User: How can a nanobody's loops grip a site where backbone hydrogen-bonding groups, greasy side chains and charges lie side by side? The target is a cupin domain-containing protein from Streptomyces.

Target: MRVNTPGEADVFTTATGAMTSLATPSRGTSEVSAWTVHMPAHSRGPLHSVDREQVWLPLSGTLTIEVDGEDRSVAPGQAAILPAGEPRQIRTGEEAAEVVVCMANHCLATVTATGEVRQVPWTE

Starting nanobody: QLQLVESGGGLVQAGGSLRLSCTASGRSLAMGWFRQGPGKEREFVARISGWTGGTYYADSVKGRFTISRDNAKNTLYLQMNSLKSEDTAVYYCAAFNNEEATKAEEAQSWGKGTRVTVSS

Predicted structure:
């Protein structure tokens, strides 16, 4: 068994938050990836899809997740199941959020506005 | 660590064009170009986010240089047009885990550089 302790090289910072890679293929997993997400209060992530199912589990703070124009709240103690290929936008309100995200190894993301396919470095 | 290999440098006349490439051994959130001219500090040129595709350019190259990336080949490009003698420098590829990075100290990895000489 393996215990990963993240360092500076494991933290990925975007305009809307920070992801910390914990368990990914390059960090020793063969089937399942997991990382954490910090989103500041009043943040709006990009509209995108991922070609893998993802589970989003808030540890603190409440997320608003928009799918097909419909908003849903996901609070600590709940889990959002985000289907592969379905566009979503994730937002925070008054509180910052800390989230655990899990999915199967290896994914590609698609930016909905442009159709561009992207690698997701914090999952690799 | 992430390995970066630049290519495409050379000698070009002022007003000409050159395309630099940088092949990466893995993925980063953003990649960019810096350059170091004779007797100068290494300075930022351009950056592209691998997540959003957003680009950002130093004022000295805006409108003349275009940064792009081929995600399938893990390759970063810099198309340099309307080259001037002051563009003469060693050009370095850099990788970042911050998609808005513009400072050299933010780079996680560096290439060894490729030389561009612009003759008058």
């Amino acid at each position: 068994m393996r215990v990963n302790t993240p360092g500076e090289a494991d933290v990925f910072t975007t305009a809307t938050g920070a992801m910390t890679s914990l368990a990914t293929p390059s960090r020793g997993t063969s089937e399942v990836s997991a990382w954490t997400v910090h989103m500041p209060a009043h943040s709006r992530g990009p509209l995108h899809s991922v070609d893998r199912e993802q589970v989003w589990l808030p540890l603190s703070g409440t997320l608003t997740i928009e799918v097909d124009g419909e908003d849903r709240s996901v609070a600590p103690g709940q889990a959002a199941i985000l289907p592969a290929g379905e566009p979503r936008q994730i937002r925070t309100g008054e509180e910052a959020a800390e989230v655990v995200v899990c999915m199967a190894n290896h994914c590609l993301a698609t930016v909905t506005a442009t159709g561009e396919v992207r690698q997701v470095p914090w999952t690799e | 660590q992430l390995q970066l290999v630049e290519s495409g440098g050379g000698l070009v006349q002022a007003g000409g064009s050159l395309r630099l490439s940088c092949t990466a051994s893995g993925r980063s959130l953003a990649m960019g170009w810096f350059r170091q001219g004779p007797g100068k500090e290494r300075e930022f040129v351009a950056r592209i986010s691998g997540w959003t595709g957003g680009t950002y350019y130093a004022d000295s190259v805006k409108g003349r240089f275009t940064i792009s990336r081929d995600n399938a080949k893990n390759t970063l490009y810099l198309q340099m047009n309307s080259l001037k003698s002051e563009d003469t420098a060693v050009y370095y590829c850099a990788a970042f885990n911050n998609e808005e990075a513009t400072k050299a100290e933010e780079a996680q990895s560096w290439g060894k550089g490729t030389r561009v000489t612009v003759s008058s």

Reply: They need to cover nonpolar surface without stranding polar groups away from water. Every structure and binding outcome here is a model's prediction, not a measurement. Numbering runs sequentially along each chain, without an antibody scheme. Each step is compared with the baseline, the best design so far. Swaps are always in the binder, and the residues they contact are the target's.

User: Binder Asn97, in CDR3, hydrogen-bonds to the target's Ala9 backbone, rests on Phe12 and pairs backbone to backbone with Thr13. N97R: keep or toss, binding-wise?

Reply: Either. Predicted binding is about the same, so the baseline stays. Arginine preserves those contacts and adds packing against Ala9, while binder Trp51 reaches Thr14, without evident benefit.

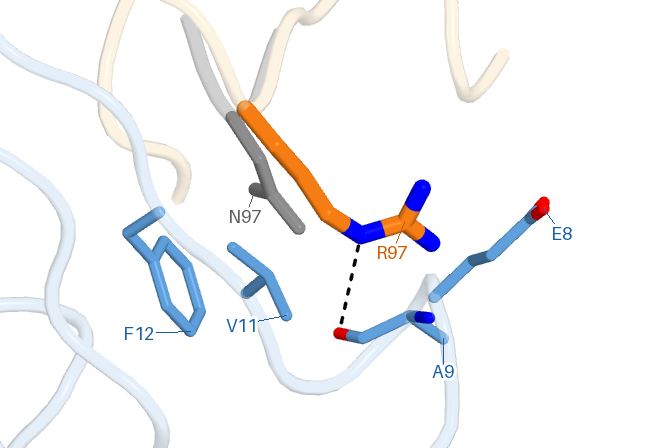
N97R near target Glu8, Ala9, Val11 and Phe12, with the old side chain gray, the new one orange and target residues blue. Dashes in these pictures mark polar contacts in a single prediction; only those that persist from model to model count as bonds in the text.

User: Gly50, in CDR2, grazes target Arg118. Would G50L be expected to raise or lower binding?

Reply: Raise it, most likely, and G50L joins the baseline. The contacts don't explain why: leucine finds no lasting partner, and binder Trp51 loses touch with Ala109.

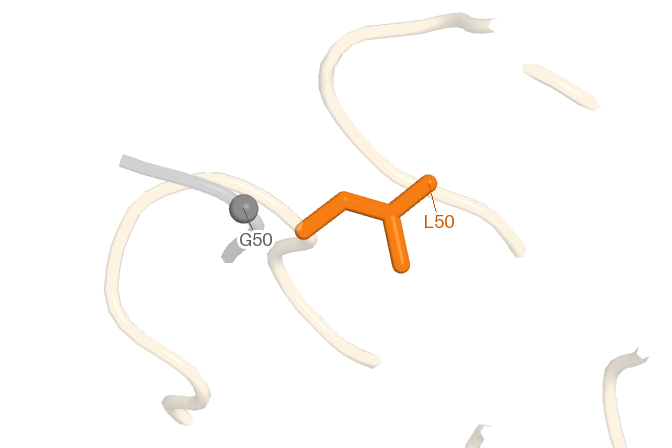
G50L, with no target residue close enough to draw.

User: Ser28, in CDR1, brushes target Pro121, and Glu100, in CDR3, brushes Ala15. Asn97 still meets Ala9, Phe12 and Thr13. Would S28T, N97R and E100L together disrupt binding?

Reply: No, they enhance predicted binding, and all three carry forward. Leu100 settles against Ala15, Thr28 skims Phe12 and Pro121, and Arg97 lies against Ala9 while its side-chain hydrogen bond moves to the Glu8 backbone. Binder Arg27 trades Gln119 for Phe12, Ser21 and the Pro121 backbone. Better nonpolar packing may help, but no single swap can take the credit.

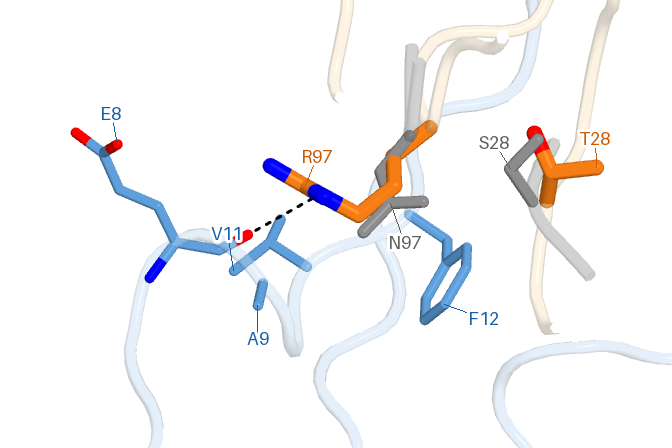
N97R and S28T, with target Glu8, Ala9, Val11 and Phe12.

User: Arg97 now bonds to the backbones of target Glu8 and Thr13 and covers Ala9 and Phe12. R97L: keep or toss?

Reply: Either. Modelled binding is unaffected, and Arg97 stays. Leucine retains the packing and the Thr13 pairing. The Glu8 bond and binder Arg27's bond to Pro121 disappear, suggesting neither is essential.

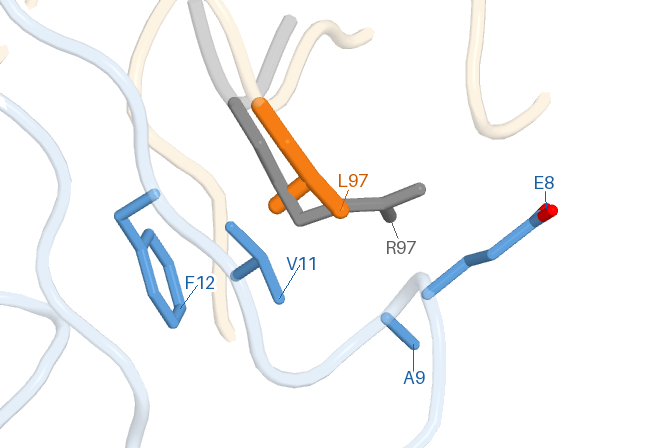
R97L beside target Glu8, Ala9, Val11 and Phe12.

User: Leu29, in CDR1, nestles among target Phe12, Thr13, Thr14 and Pro121. Would L29W raise or lower binding?

Reply: Lower it sharply, the prediction says, so leucine stays. The variant has no reliable bound arrangement. Tryptophan is probably too bulky for this space.

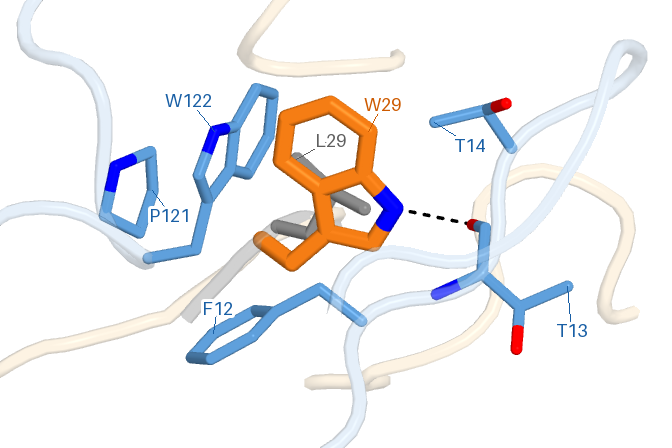
L29W among target Phe12, Thr13, Thr14, Pro121 and Trp122.

User: Binder Arg27, in CDR1, lies against target Phe12 and Glu124 and hydrogen-bonds to Ser21 and the Pro121 backbone. Would R27E disrupt binding?

Reply: Yes, predicted binding weakens, and the swap is dropped. Glutamate bonds to Ser26 and forms a salt bridge with the target's own Arg27, but sits against negatively charged Glu124. That repulsion and the lost contacts plausibly outweigh the gains.

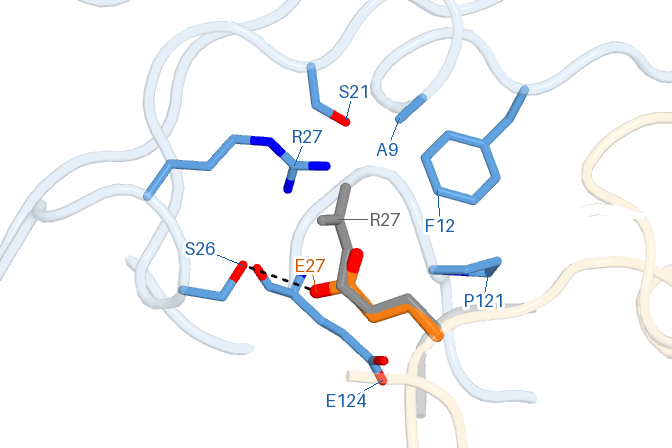
R27E with target Phe12, Ser21, Ser26, Arg27, Pro121 and Glu124.

User: Glu99, in CDR3, pairs backbones with target Thr13, rests on Thr14 and hydrogen-bonds to the Ala15 backbone. E99H: keep or toss?

Reply: Toss; computed binding worsens greatly, with no dependable pose to inspect. A carboxylate is well suited to accepting a backbone NH, and histidine may not reproduce that geometry.

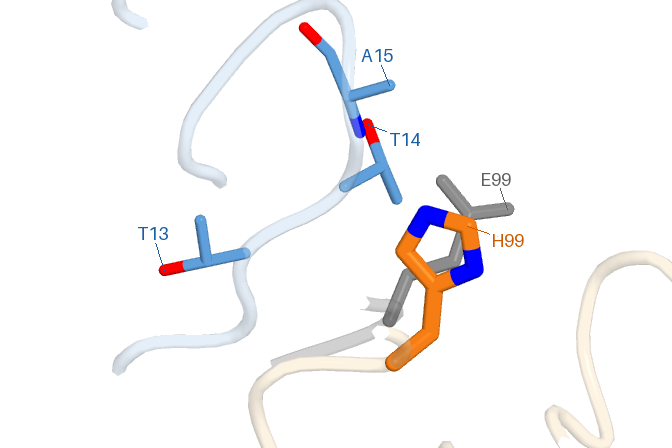
E99H beside target Thr13, Thr14 and Ala15.

User: In CDR3, Asn98 leans on target Thr13, Leu100 leans on Ala15, and Ala104 has no regular partner. Would N98L, L100E and A104P raise or lower binding?

Reply: Neither; expected binding is about unchanged, and the baseline stands. Leu98 still meets Thr13, Glu100 only grazes Ala15, and Pro104 stays out of contact. These positions seem tolerant, though opposing effects could cancel.

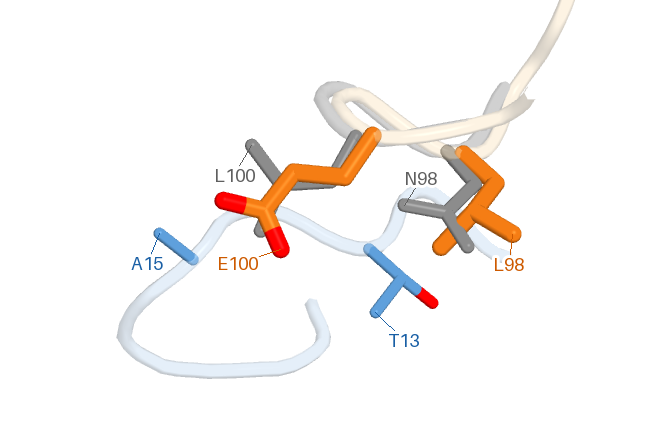
N98L and L100E with target Thr13 and Ala15.

User: Leu29 sits against target Phe12, Thr13, Thr14 and Pro121. In CDR2, Trp51 covers Thr14, Ala109, Val120 and Trp122, while Gly53 skims Arg118. Would L29F, W51V and G53D disrupt binding?

Reply: Yes, severely in the prediction, and none is kept. No trustworthy pose emerges. Enlarging one nonpolar anchor while shrinking another could spoil the fit, but the three effects can't be separated.

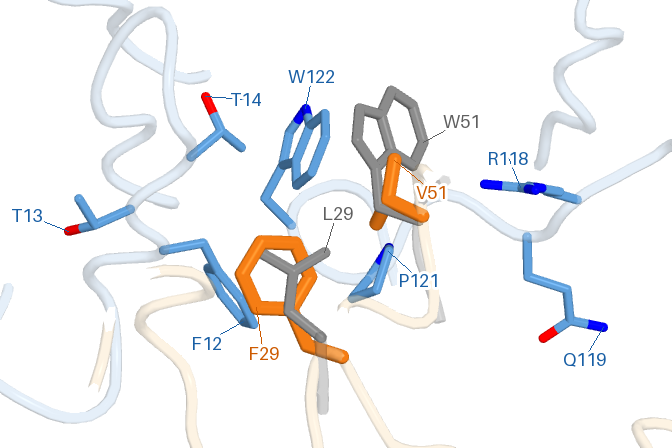
L29F and W51V with target Phe12, Thr14, Arg118, Pro121 and Trp122.

User: Glu99 holds the target stretch from Thr13 to Ala15. E99M: keep or toss?

Reply: Toss; predicted binding falls steeply, and the binder's placement becomes uncertain. Methionine has similar reach but no carboxylate, which suggests that the polar tip matters.

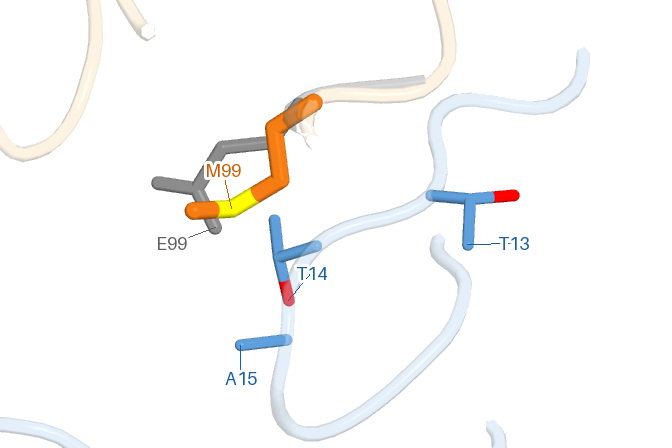
E99M beside target Thr13, Thr14 and Ala15.

User: Ala101, in CDR3, makes no consistent target contact. Would A101S raise or lower binding?

Reply: Neither, by the prediction, so alanine stays. Serine finds no partner either, presumably leaving its hydroxyl to water.

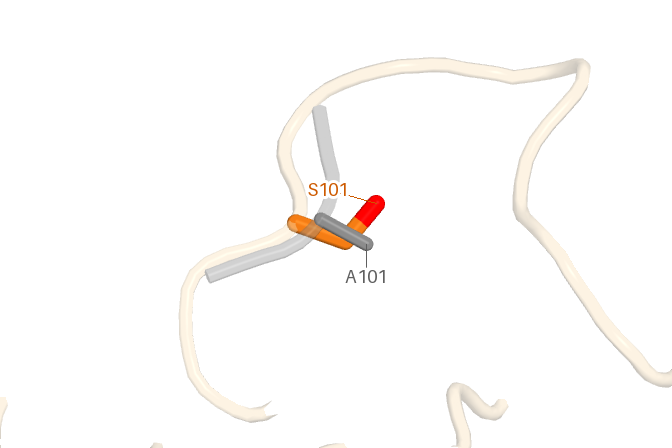
A101S, with no target residue near enough to show.

User: Trp51 spans target Thr14, Ala109, Val120 and Trp122. Would W51Q disrupt binding?

Reply: Yes, modelled binding drops, and tryptophan stays. Gln51 makes a backbone hydrogen bond with Arg118, and binder Leu29 reaches Trp122, but the ring's packing is gone. A smaller polar side chain probably cannot cover this largely nonpolar patch.

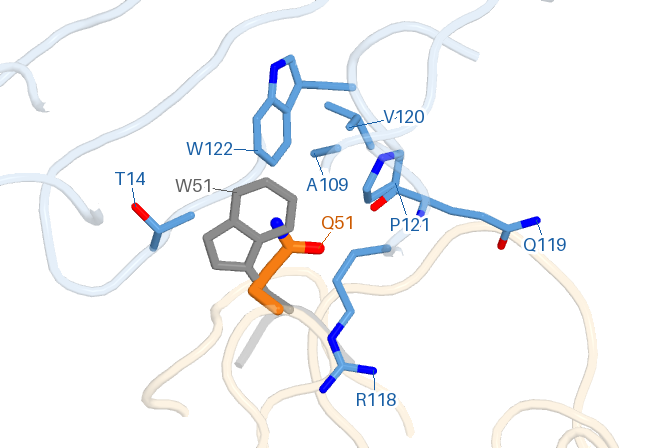
W51Q with target Thr14, Ala109, Arg118, Val120 and Trp122.

User: Thr52, in CDR2, only just reaches target Arg118. T52N: keep or toss?

Reply: Either. Computed binding hardly moves, so the baseline holds. Asparagine makes the same glancing contact, apparently offering nothing new.

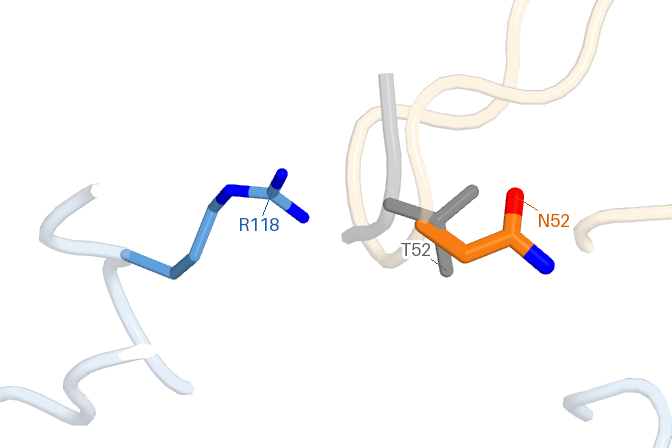
T52N near target Arg118.

User: Trp51 covers the patch around target Trp122, Glu99 holds Thr13 through Ala15, and Leu100 meets Ala15. Would W51E, E99N and L100D raise or lower binding?

Reply: Lower it greatly, by the prediction, and all are discarded. There is no credible pose. Losing the ring, shortening residue 99 and putting charges at nonpolar contacts could each contribute.

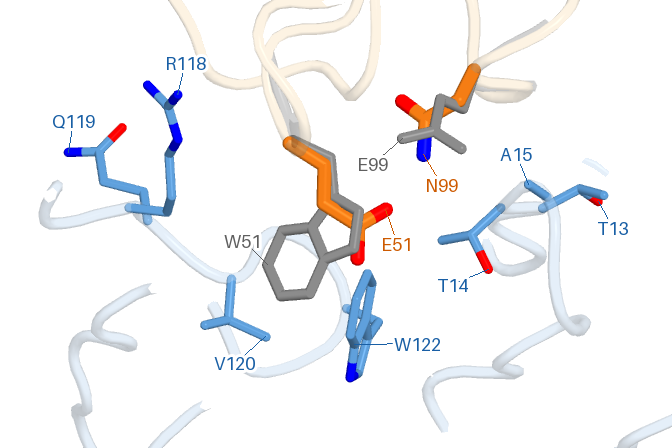
W51E and E99N laid onto the earlier design's pose, with target Thr13, Thr14, Ala15, Val120 and Trp122.

User: Thr52 still just brushes target Arg118. Would T52I disrupt binding?

Reply: No, it enhances predicted binding and enters the baseline. Isoleucine packs against Pro46, and binder Leu29 gains Trp122. A greasy side chain likely suits the proline ring better than polar threonine or asparagine does.

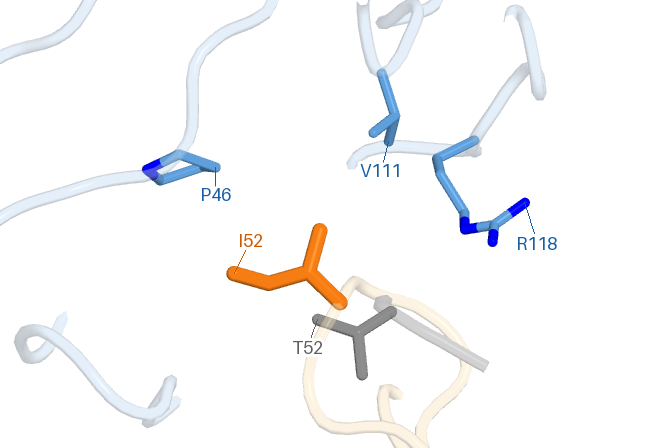
T52I with target Pro46, Val111 and Arg118.

User: Binder Arg27 now contacts target Pro121 and Glu124. Trp51 meets Thr14, Ala109, Arg118 and Trp122, and Glu99 holds Thr13 through Ala15. R27W, W51L and E99M: keep or toss?

Reply: Toss; modelled binding is far worse, with no settled placement. E99M alone does similar damage on the previous baseline, so this says little about the other two swaps.

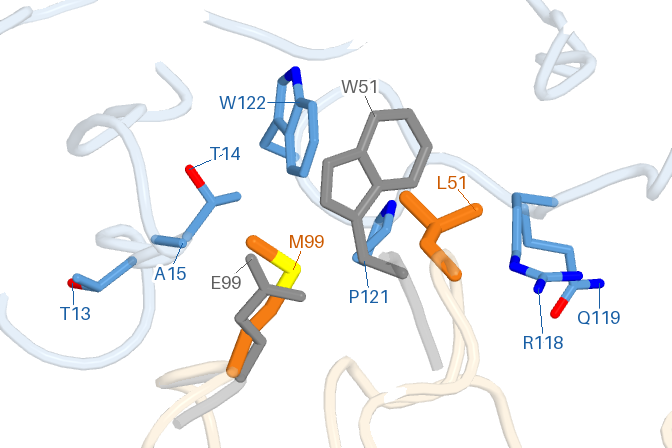
W51L and E99M laid onto the earlier design's pose, with target Thr13, Thr14, Ala15, Arg118 and Trp122.

User: Ile52 touches target Pro46, Arg97 covers Ala9 and Phe12 and pairs with Thr13, and Asn98 leans on Thr13. Would I52T, R97N and N98E raise or lower binding?

Reply: They are expected to lower it, so the baseline stays. Thr52 gives up Pro46, Asn97 bonds to the Ala9 backbone, and Glu98 still meets Thr13. Elsewhere in the binder, Leu29 trades Trp122 for Thr14, Trp51 loses Ala109, and Glu99 loses Thr14. Undoing T52I is a plausible cause, though this step doesn't isolate it.

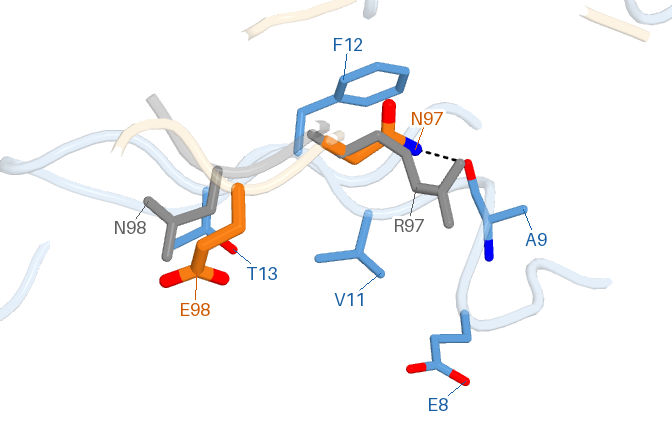
R97N and N98E with target Glu8, Ala9, Val11, Phe12 and Thr13.

User: Arg97 lies along target Ala9, Phe12 and Thr13, Asn98 against Thr13, and Leu100 against Ala15. Would R97K, N98H and L100Y disrupt binding?

Reply: Yes, predicted binding suffers badly, and none carries forward. The new residues keep the same partners, but binder Glu99 loses its Thr14 packing and its bond to the Ala15 backbone. Together the swaps may push that neighbor out of position.

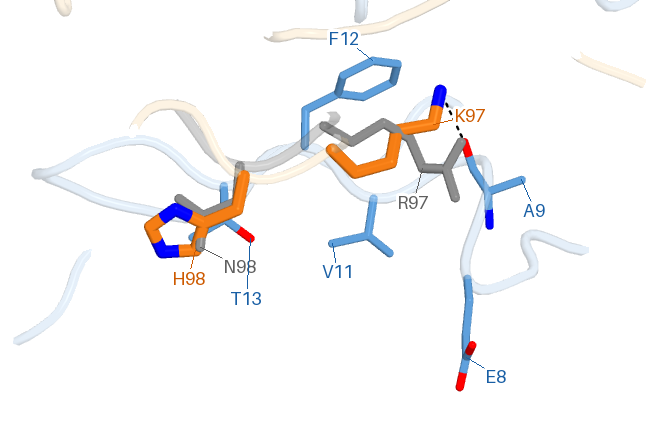
R97K and N98H with target Glu8, Ala9, Val11, Phe12 and Thr13.

User: Which design comes out best overall?

Reply: The one carrying S28T, G50L, T52I, N97R and E100L. It is predicted to bind far better than the start, and its interface is modelled with confidence.

Final nanobody: QLQLVESGGGLVQAGGSLRLSCTASGRTLAMGWFRQGPGKEREFVARISLWIGGTYYADSVKGRFTISRDNAKNTLYLQMNSLKSEDTAVYYCAAFRNELATKAEEAQSWGKGTRVTVSS

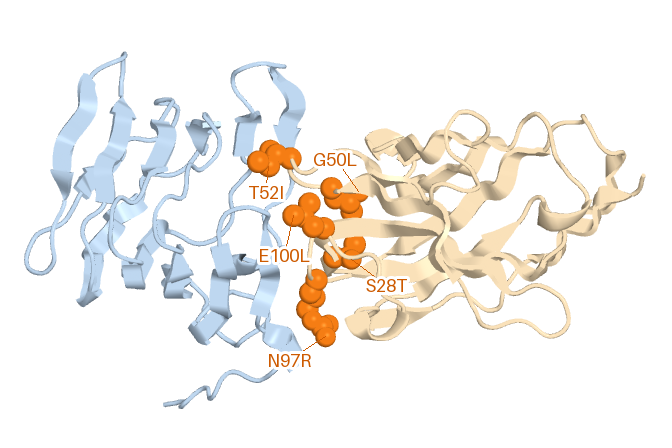
The whole final complex, with the target pale blue, the binder pale orange and side chains that differ from the start as orange spheres.

User: What does this target want from a binder?

Reply: The predictions favor a CDR3 whose backbone pairs with target Thr13 at binder positions 97 and 99, with glutamate at 99 reaching the Ala15 backbone. They also favor fitted nonpolar contacts: binder Leu29 against Phe12, Pro121 and Trp122, Trp51 across Thr14, Ala109, Arg118 and Trp122, and Ile52 on Pro46. Arginine suits binder position 27, near target Glu124. Position 97 accepts asparagine, arginine or leucine, while binder Leu50 helps for reasons the contacts don't reveal.

They argue against tryptophan at binder position 29, a negative charge at 27, giving up the ring at 51, and replacing Glu99 or changing its neighbors in ways that loosen its hold.